A binder for this site on CheD, a probable bacterial chemoreceptor glutamine deamidase, faces a mixed surface. Strands and adjoining loops set nonpolar isoleucine, leucine and methionine side chains among histidines and charged residues. The problem is to cover the greasy parts while leaving each polar group a partner or access to water.

Target sequence: MPPEPPRTLPGYEHIKRYWDYHIHAHIAKILPGESYVTRHDEIITTVVGSCVSACIRDVVNNIGGMNHFMLPAQQLNSSEWEATHVSAAMRYGNYAMEHVVNEILKYGGKRQYLEVKLFGGGQIMKNMANIGQQNIEFVRNYVRLEGLKLVAEDLGDIYPRKIMFYPLTGLVRIKKLRAMEQAILEREKMYQSNLQKQPVGGDVDLF

Starting nanobody (VHH): EVQLVESGGGLVQAGGSLRLSCVASGITSDLVNMAWYRQPPGNERDWVATIQPLSTNYADSVKGRFTVSRDNAKNTLYLQMNSLEPEDTATYYCWDPFLDIWGQGTLVTVSS

Predicted complex (target, then binder):
């Protein structure tokens, strides 16, 4: 019988979790638009194509989390708007990053102890050439501007990545996927489509 | 390219000990998410032990007799086998389930 999974923090009950008999560990699998934060000895995993994943942990207080997001396409038609306002895409990206950071702080983490690792942003198809790069530029700038400690990254290139993150130790393992799987592409396209249809705001659950 | 190479197998008398090595080339992180399996003659592969960052788990048949350890500087995973029994006779493999790669195996024969 698989062992009982640890209780999630409030708000993460919808995240798919299972026991992996091969590696003898609890796995939390997040999909595009989802995030997961935990204090327990469990692995968070995801597959990113053009999306990015930030793995964030408090190295002292034993709490960490991971997200999986992309920026929505900009629907605004004015470069003047970009010069004078934070874009809807930037507000969404800020939310995706802030949610994980704020959940870690809420449950006992401290900002000075946070370390960040960044992954993803691949150019999966030629006609989607700038999507991964836009995500990379955003997330690097966010981490820099917010003064978060970036300790590792594996971003860009032409391949998807399977990611396993151990929040309690900070270890991340990455497997480069050889081919663009149709299911990964379809999930990213569906996620991208849903982002175009939703309003951007501070209290929006886009995941 | 990632390769796993086991060594240290051989013939040993019941009650004896052996230490198996699994040298991993092309892996740059800590040696975790790795397992030892064994295949007795004419049988399927059986799980022996798994190492994770904060825990090590063993099959009931080997608990207390076998110990997994690692030396990350040498990229080597070890299986220390003590109090060997004839039932421990098998080809022993190391496996990285995340990368889905197996070693070639090393034969252990425990004579009575």
């Amino acid at each position: 019988m698989p062992p009982e999974p640890p209780r999630t923090l409030p708000g993460y009950e919808h995240i798919k979790r299972y026991w992996d008999y091969h590696i003898h560990a609890h796995i939390a699998k997040i999909l595009p638009g989802e995030s997961y934060v935990t204090r327990h000895d469990e692995i968070i995993t995801t597959v990113v194509g053009s999306c990015v994943s930030a793995c964030i942990r408090d190295v002292v207080n034993n709490i960490g989390g991971m997200n999986h997001f992309m920026l929505p396409a900009q629907q605004l038609n004015s470069s003047e708007w970009e010069a004078t306002h934070v874009s809807a895409a930037m507000r969404y990206g800020n939310y995706a990053m802030e949610h994980v950071v704020n959940e870690i702080l809420k449950y006992g983490g401290k900002r000075q102890y946070l370390e960040v690792k960044l992954f993803g942003g691949g150019q999966i198809m030629k006609n989607m050439a700038n999507i991964g790069q836009q995500n990379i530029e955003f997330v690097r700038n966010y981490v820099r501007l917010e003064g978060l400690k970036l300790v590792a990254e594996d971003l860009g290139d032409i391949y998807p990545r399977k990611i396993m993150f151990y929040p309690l130790t900070g270890l991340v393992r990455i497997k480069k996927l050889r081919a663009m799987e149709q299911a990964i592409l379809e999930r990213e396209k569906m996620y991208q489509s849903n982002l175009q249809k939703q309003p951007v705001g501070g209290d929006v659950d886009l995941f | 390219e990632v390769q796993l190479v086991e060594s240290g197998g051989g013939l040993v008398q019941a009650g004896g000990s052996l230490r198996l090595s699994c040298v991993a080339s092309g892996i740059t992180s800590d040696l975790v998410n790795m397992a030892w399996y064994r295949q007795p003659p004419g049988n399927e592969r059986d799980w022996v032990a798994t190492i994770q960052p904060l825990s090590t788990n063993y099959a009931d048949s080997v608990k207390g007799r076998f110990t997994v350890s690692r030396d990350n500087a040498k990229n080597t995973l070890y299986l220390q086998m003590n109090s060997l029994e004839p039932e421990d006779t098998a080809t022993y493999y190391c496996w990285d389930p995340f990368l889905d790669i197996w070693g070639q195996g090393t034969l252990v024969t425990v004579s009575s």

Numbering runs sequentially along each chain and follows no antibody scheme. All structures and binding outcomes here are a model's predictions, computed rather than measured.

At the start, the nanobody's CDR1 loop meets target M164, Y166, L171 and R173. CDR2 spans from target I23 and H24 to L168 and T169, while CDR3 reaches from H22 to K175 and forms a salt bridge between binder D96 and target R173. Each variant is made from, and compared with, the best design so far, called the working design.

## Position 29

What does S29→A in CDR1 do?

It leaves predicted binding about the same, so the starting sequence remains the working design. The serine only grazes target L171 and R173, and alanine makes no lasting contact. Binder L99 also loses its contact with target K175. The serine hydroxyl appears to contribute little at this edge of the interface.

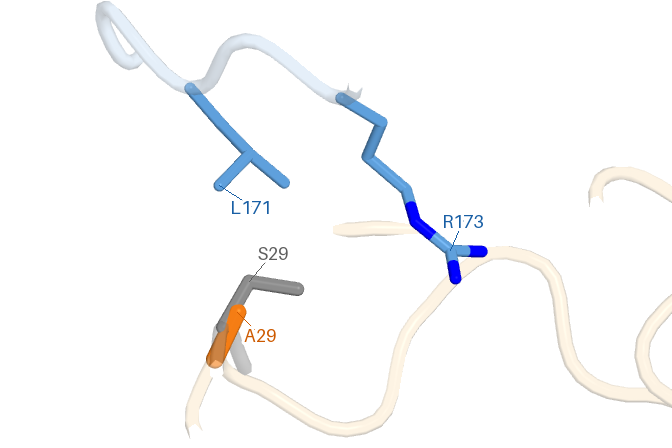
S29→A beside target L171 and R173, with the old side chain in gray, the new one in orange and target residues in blue. These views use one predicted model apiece and draw its polar contacts as dashes; some don't hold up in repeat predictions, and the text doesn't count them.

## Positions 32 and 97

How does the design respond to V32→A in CDR1 together with P97→Y in CDR3?

This variant is a better predicted binder and becomes the working design. Alanine gives up the valine's contact with target L171 but keeps the backbone hydrogen bond to R173. Where proline touches only target I23, tyrosine lies against D20, I23, I27 and M164 and hydrogen-bonds to D20. A ring tipped with a hydroxyl plausibly suits this nonpolar patch bordered by an acid, although neither edit is tested alone.

Nearby, binder Y37 and T50 gain hydrogen bonds to the backbone of target H22 and I23, respectively, while binder Q52 loses its bond to I23.

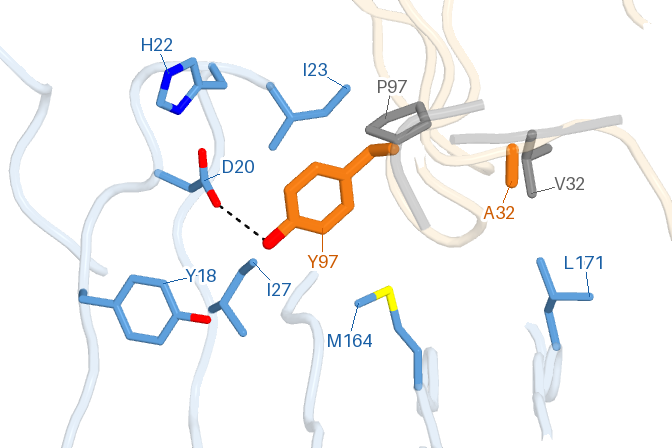
V32→A and P97→Y with target D20, I23, I27, M164 and L171.

## Positions 54 and 98

What follows from L54→E in CDR2 and F98→W in CDR3?

The result is a far poorer predicted binder, and both edits are dropped. In the working design, L54 rests against target D41, L168 and T169. Binder F98 nestles among target K162, M164, R173, I174 and K175, with a backbone hydrogen bond to K175. The variant cannot be placed reliably, so its contacts are unknown. Glutamate might repel D41, or tryptophan might be too bulky.

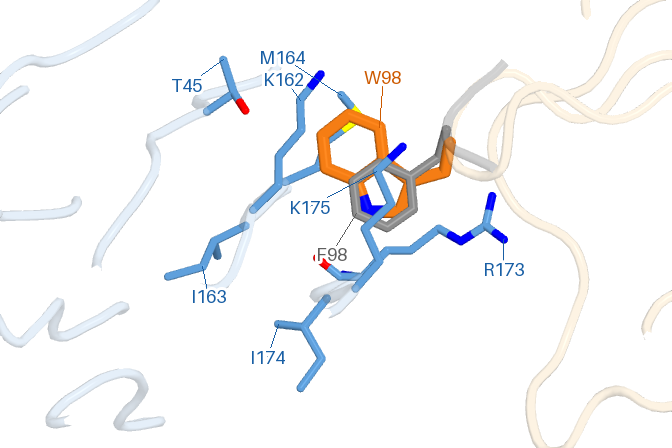
F98→W, laid onto the working design's pose, among target K162, M164, R173, I174 and K175.

## Isoleucine at 98

What happens with F98→I alone?

Isoleucine makes a far poorer predicted binder and is not kept. No dependable pose emerges to show what replaces the phenylalanine's contacts. Both side chains are hydrophobic, so shape is the likelier issue: isoleucine branches right next to the backbone, which may hinder its fit against the target strands.

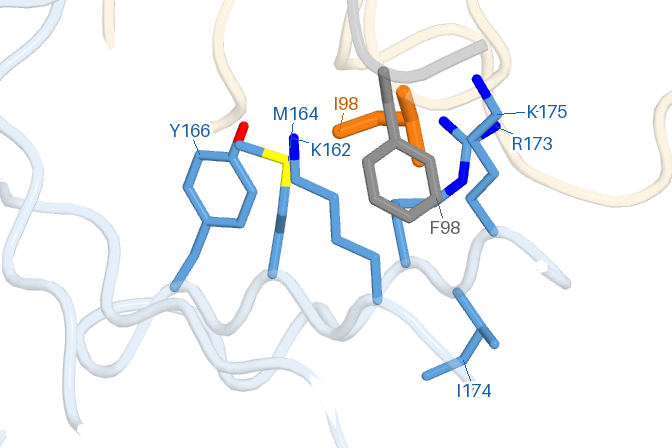
F98→I with target K162, M164, Y166, R173, I174 and K175.

## Tyrosine at 98

How does F98→Y fare?

It is a far poorer predicted binder, and the working design stands. The edit adds only a hydroxyl, yet the model no longer settles on a binding arrangement. One possibility is that the hydroxyl would be buried near target M164 without a partner to replace the water it sheds.

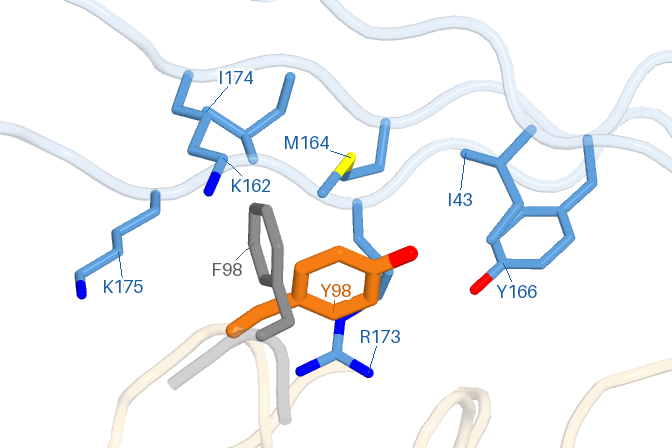
F98→Y with target I43, K162, M164, Y166 and R173.

## Glutamate at 98

What is the effect of F98→E?

The variant is a far poorer predicted binder and is discarded. With target K162, R173 and K175 around this position, an acid might seem a natural match, but no trustworthy pose results. Lysine and arginine carry their charges on long hydrocarbon stems. Those stems, with M164 and I174, probably offer a nonpolar surface that suits a carboxylate badly.

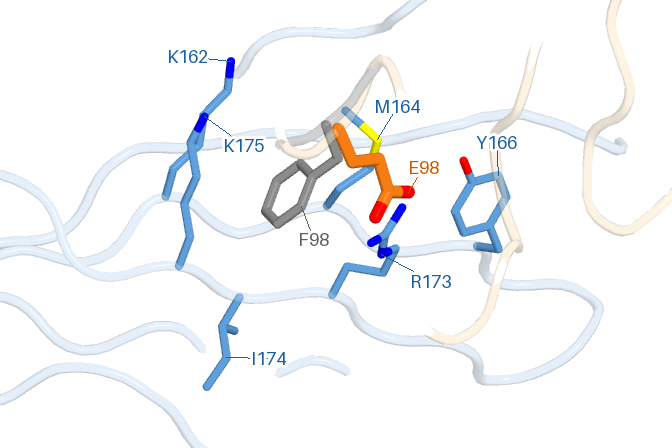
F98→E, laid onto the working design's pose, near target K162, M164, R173 and K175.

## Phenylalanine at 29

What does the larger side chain of S29→F bring to CDR1?

It yields a far poorer predicted binder, so serine stays. The ring turns a glancing contact with target R173 into a substantial one, and binder D30 settles against target L171. However, binder A32 loses its backbone hydrogen bond to R173, and the bonds to the backbone of target H22 and I23 change partners. The added bulk may shift CDR1, costing more than the new contact provides.

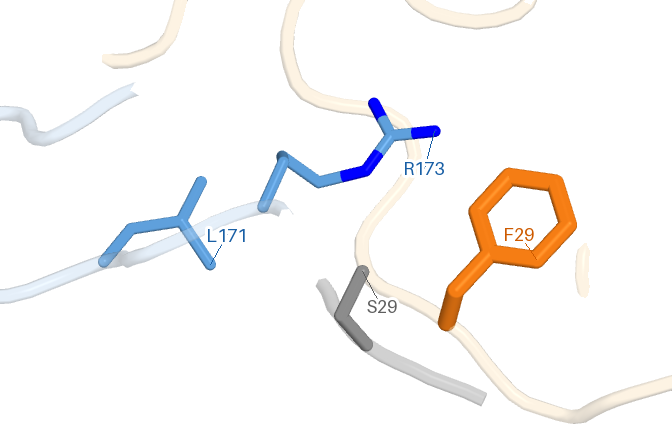
S29→F beside target L171 and R173.

## Lysine at 99

How does L99→K in CDR3 affect the design?

Lysine gives a far poorer predicted binder and is rejected. The leucine leans on target K175, whereas the variant has no reliable placement. A reasonable inference is that the edit removes a nonpolar contact while bringing positive charge up to an already basic strand.

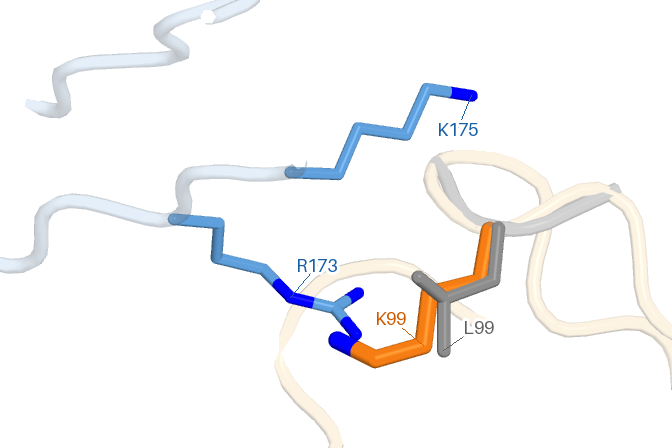
L99→K, laid onto the working design's pose, beside target R173 and K175.

## Positions 30 and 55

What comes of D30→N in CDR1 with S55→P in CDR2?

The pair makes a far poorer predicted binder, and neither edit is retained. Before and after, binder position 30 only brushes target L171, and position 55 only brushes target D41, so these contacts do not explain the loss. Proline could distort CDR2, or the missing negative charge could matter.

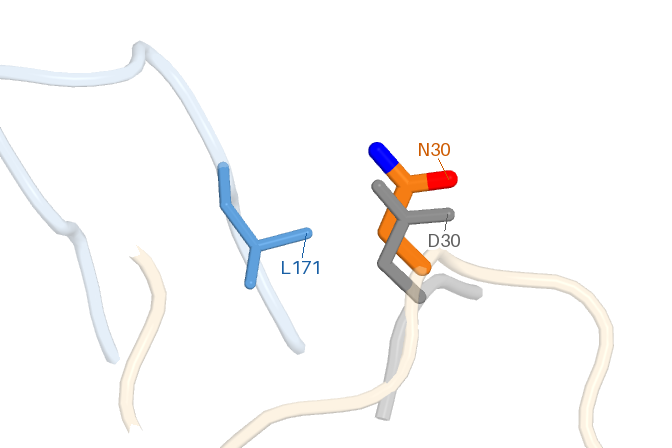
D30→N next to target L171.

## Positions 30 and 98

How do D30→K in CDR1 and F98→L in CDR3 perform together?

The variant is a comparable predicted binder, leaving the working design unchanged. Lysine, like aspartate, scarcely reaches target L171. Leucine keeps the phenylalanine's target neighbours, though the backbone hydrogen bond to K175 disappears and contacts around target H22, I23 and H24 rearrange. This result alone cannot distinguish two neutral edits from two that cancel.

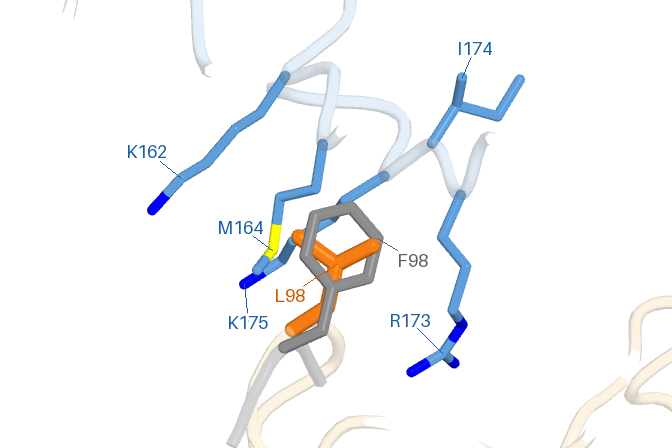
F98→L among target K162, M164, R173, I174 and K175.

## Positions 52 and 53

What happens when CDR2 receives Q52→W and P53→M?

A far poorer predicted binder results, and it is set aside. In the working design, Q52 hydrogen-bonds to target Y166, and P53 sits against target Y166 and T169. The variant's pose is too uncertain to interpret. Added bulk, a lost amide and the removal of proline's backbone constraint are all possible causes.

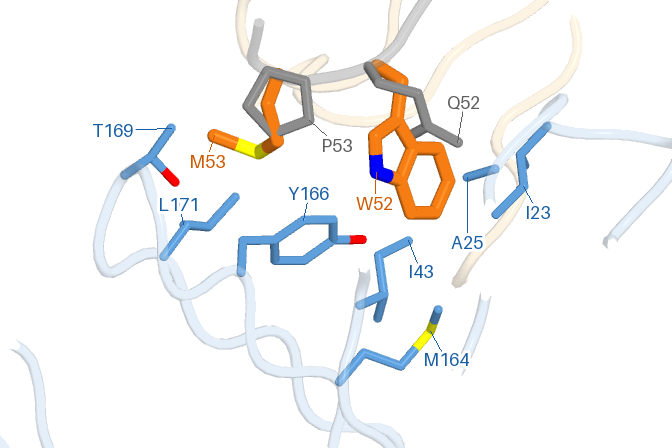
Q52→W and P53→M with target I23, M164, Y166 and T169.

## Positions 52 and 99

What about Q52→M in CDR2 combined with L99→W in CDR3?

This is also a far poorer predicted binder, and neither edit carries forward. Methionine cannot reproduce the amide's hydrogen bonding with target Y166, and tryptophan needs more room than leucine beside target K175. Either could be responsible, and there is no credible pose to help decide.

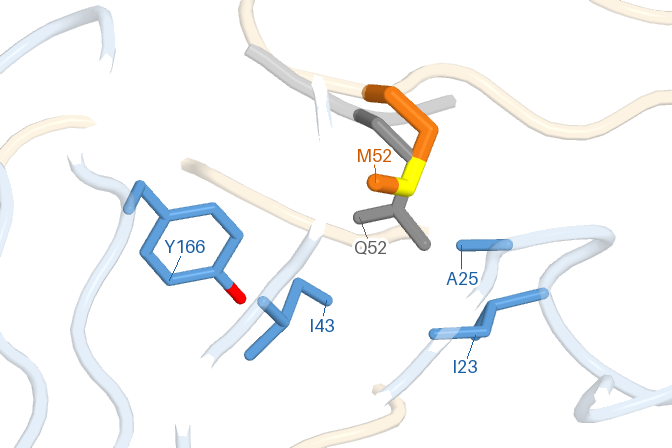
Q52→M near target I23, A25, I43 and Y166.

## Leucine at 98

What does F98→L do on its own?

It produces a better predicted binder, which becomes the working design. Like phenylalanine, leucine contacts target K162, M164, R173, I174 and K175, though without the backbone hydrogen bond. Binder Q52 regains its bond to the backbone of target I23, binder N57 meets target H24, and binder Y97 trades target I27 for H22. Binder Y37 and T50 lose their bonds to the backbone of target H22 and I23.

Leucine is compact, nonpolar and branched farther from the backbone than isoleucine, which may let it seat more comfortably. Since the same edit gives no gain alongside D30→K, that lysine appears to cancel the benefit.

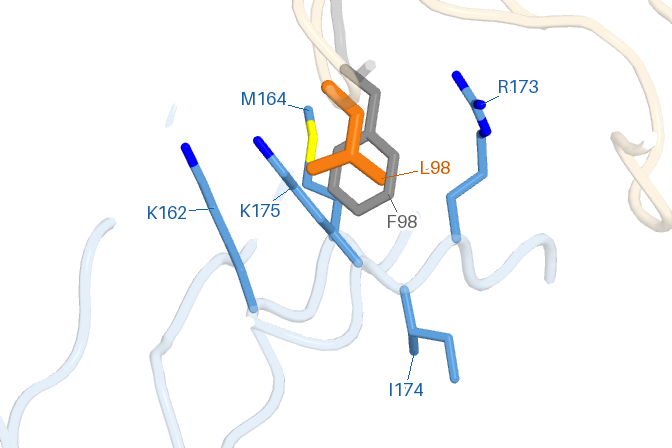
F98→L with target K162, M164, R173, I174 and K175.

## Position 33

What is the consequence of N33→A in CDR1?

The variant is a better predicted binder and takes over as the working design. Asparagine touches and hydrogen-bonds to target Y166, whereas alanine contacts target I23. Binder A32 and Q52 now close against Y166, while binder L54 and Y97 let go of target D41 and H22, respectively.

The smaller side chain may allow its neighbours a closer fit. An interface amide must shed water to form its hydrogen bond, so giving up that bond need not be costly.

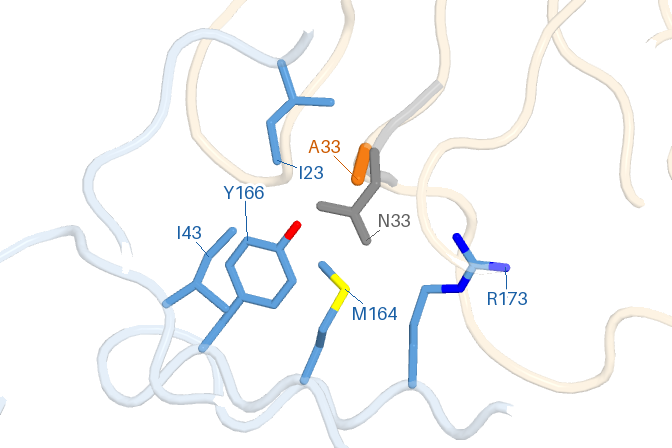
N33→A with target I23, I43, M164, Y166 and R173.

## Positions 34 and 50

How do M34→F in CDR1 and T50→S in CDR2 change matters?

Predicted binding is about level, and the edits are not adopted. Either side chain at binder position 34 only skims target R173. Serine preserves the threonine's hydrogen bond to the backbone of target H22 and its contact with I23, suggesting that the methyl group is dispensable. Elsewhere, binder L54 regains target D41 and binder W95 loses target I23.

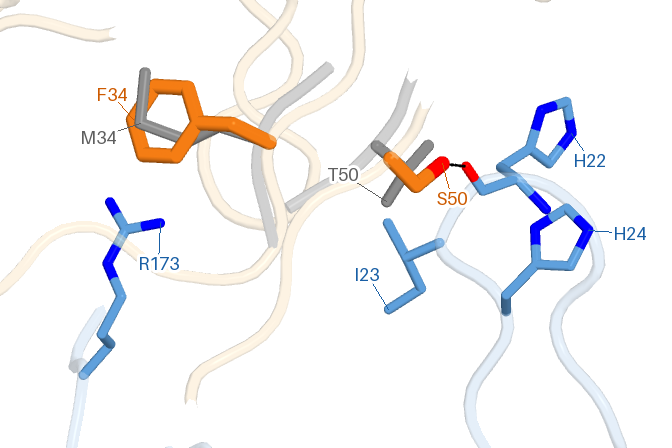
M34→F and T50→S with target H22, I23, H24 and R173.

## Threonine at 53

What does P53→T do in CDR2?

Threonine makes a poorer predicted binder, so proline remains. The new residue keeps the contacts with target Y166 and T169, adds L171 and hydrogen-bonds to T169. Meanwhile, binder A33 leaves target I23 and gains a backbone bond to Y166, and the bonds to the backbone of target H22 and I23 switch partners. The local gains do not explain the decline, but proline's rigidity may be worth more than they are.

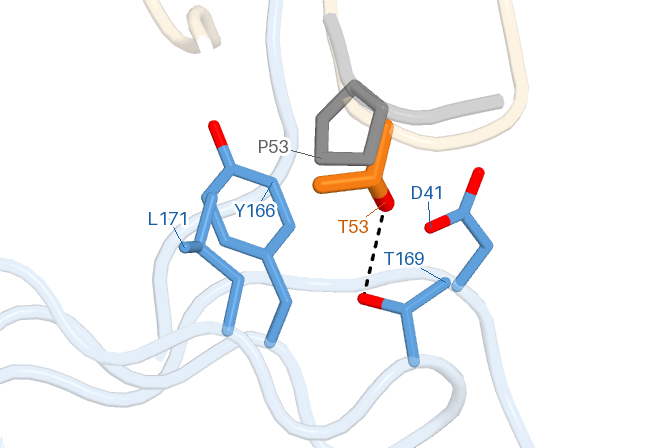
P53→T beside target D41, Y166, T169 and L171.

## Positions 54 and 97

How does L54→I in CDR2 fare with Y97→S in CDR3?

The combination is a poorer predicted binder and is not carried forward. Isoleucine keeps target L168 but exchanges T169 for D41. Serine retains only target I23, giving up the tyrosine's contacts with D20 and M164 and its hydrogen bond to D20. Binder A33 also moves from target I23 to M164, and the bonds to the target's H22 and I23 backbone rearrange. Losing the tyrosine is a plausible cause, though the pairing leaves this unproven.

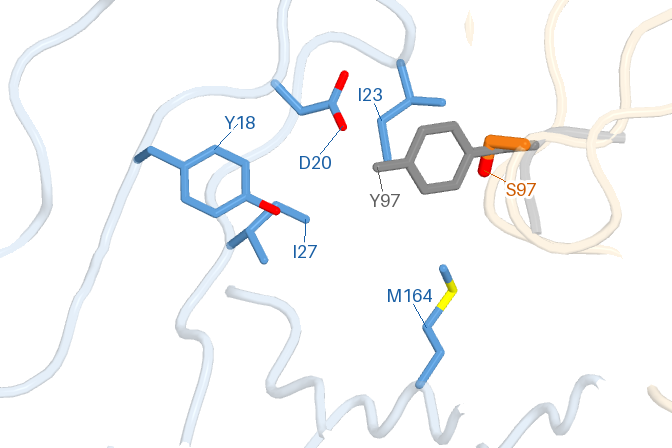
Y97→S with target Y18, D20, I23, I27 and M164.

## Phenylalanine at 99

What results from L99→F in CDR3?

The variant is a similar predicted binder, and leucine is kept. Both side chains rest against target K175. The position seems to accept either an aliphatic group or a phenyl ring, with no evident reward for the extra size.

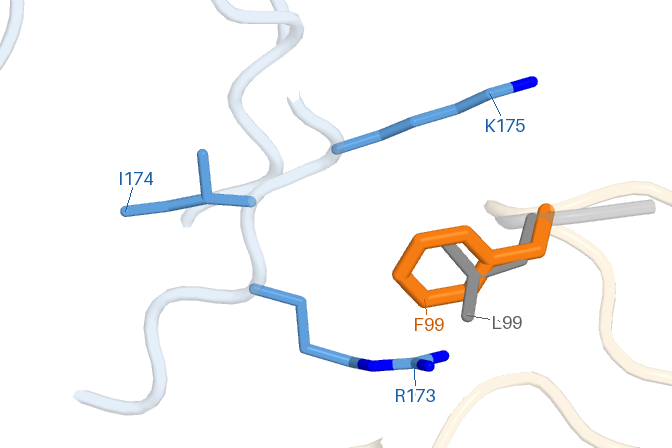
L99→F beside target R173, I174 and K175.

## What the target favors

The best design carries V32→A, N33→A, P97→Y and F98→L. It is a far better predicted binder than the starting nanobody, and its interface is modelled with confidence.

Final sequence: EVQLVESGGGLVQAGGSLRLSCVASGITSDLAAMAWYRQPPGNERDWVATIQPLSTNYADSVKGRFTVSRDNAKNTLYLQMNSLEPEDTATYYCWDYLLDIWGQGTLVTVSS

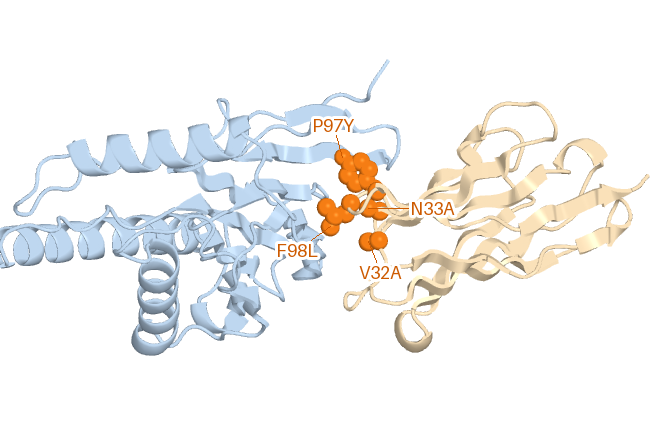
The whole final complex, with the target in pale blue, the binder in pale orange and side chains that differ from the start as orange spheres.

In CDR3, the predictions favor leucine at 98, against target M164, I174 and the surrounding basic residues. Phenylalanine serves less well there, and isoleucine, tyrosine and glutamate are strongly disfavored. Binder position 99 accepts leucine or phenylalanine against target K175, but not lysine. Binder D96 supplies the salt bridge to target R173, and Y97 links target D20 to the nonpolar I23 and M164, although the support for tyrosine comes only from paired edits.

In CDR1, the predictions favor a small side chain at 33, with A32 keeping its backbone bond to target R173. In CDR2, they support proline at 53, in a design that also retains Q52 against target Y166, L54 against target L168 and T169, and a small hydroxyl-bearing residue at 50. Binder Y37, W47, N57 and W95 engage target H22 and H24, but are never varied.

The predictions argue against a bulky ring at binder position 29 and, by inference, lysine at 30. Overall, they favor nonpolar side chains of closely fitting shape, even beside charged target residues, and they do not reliably reward an extra contact or hydrogen bond.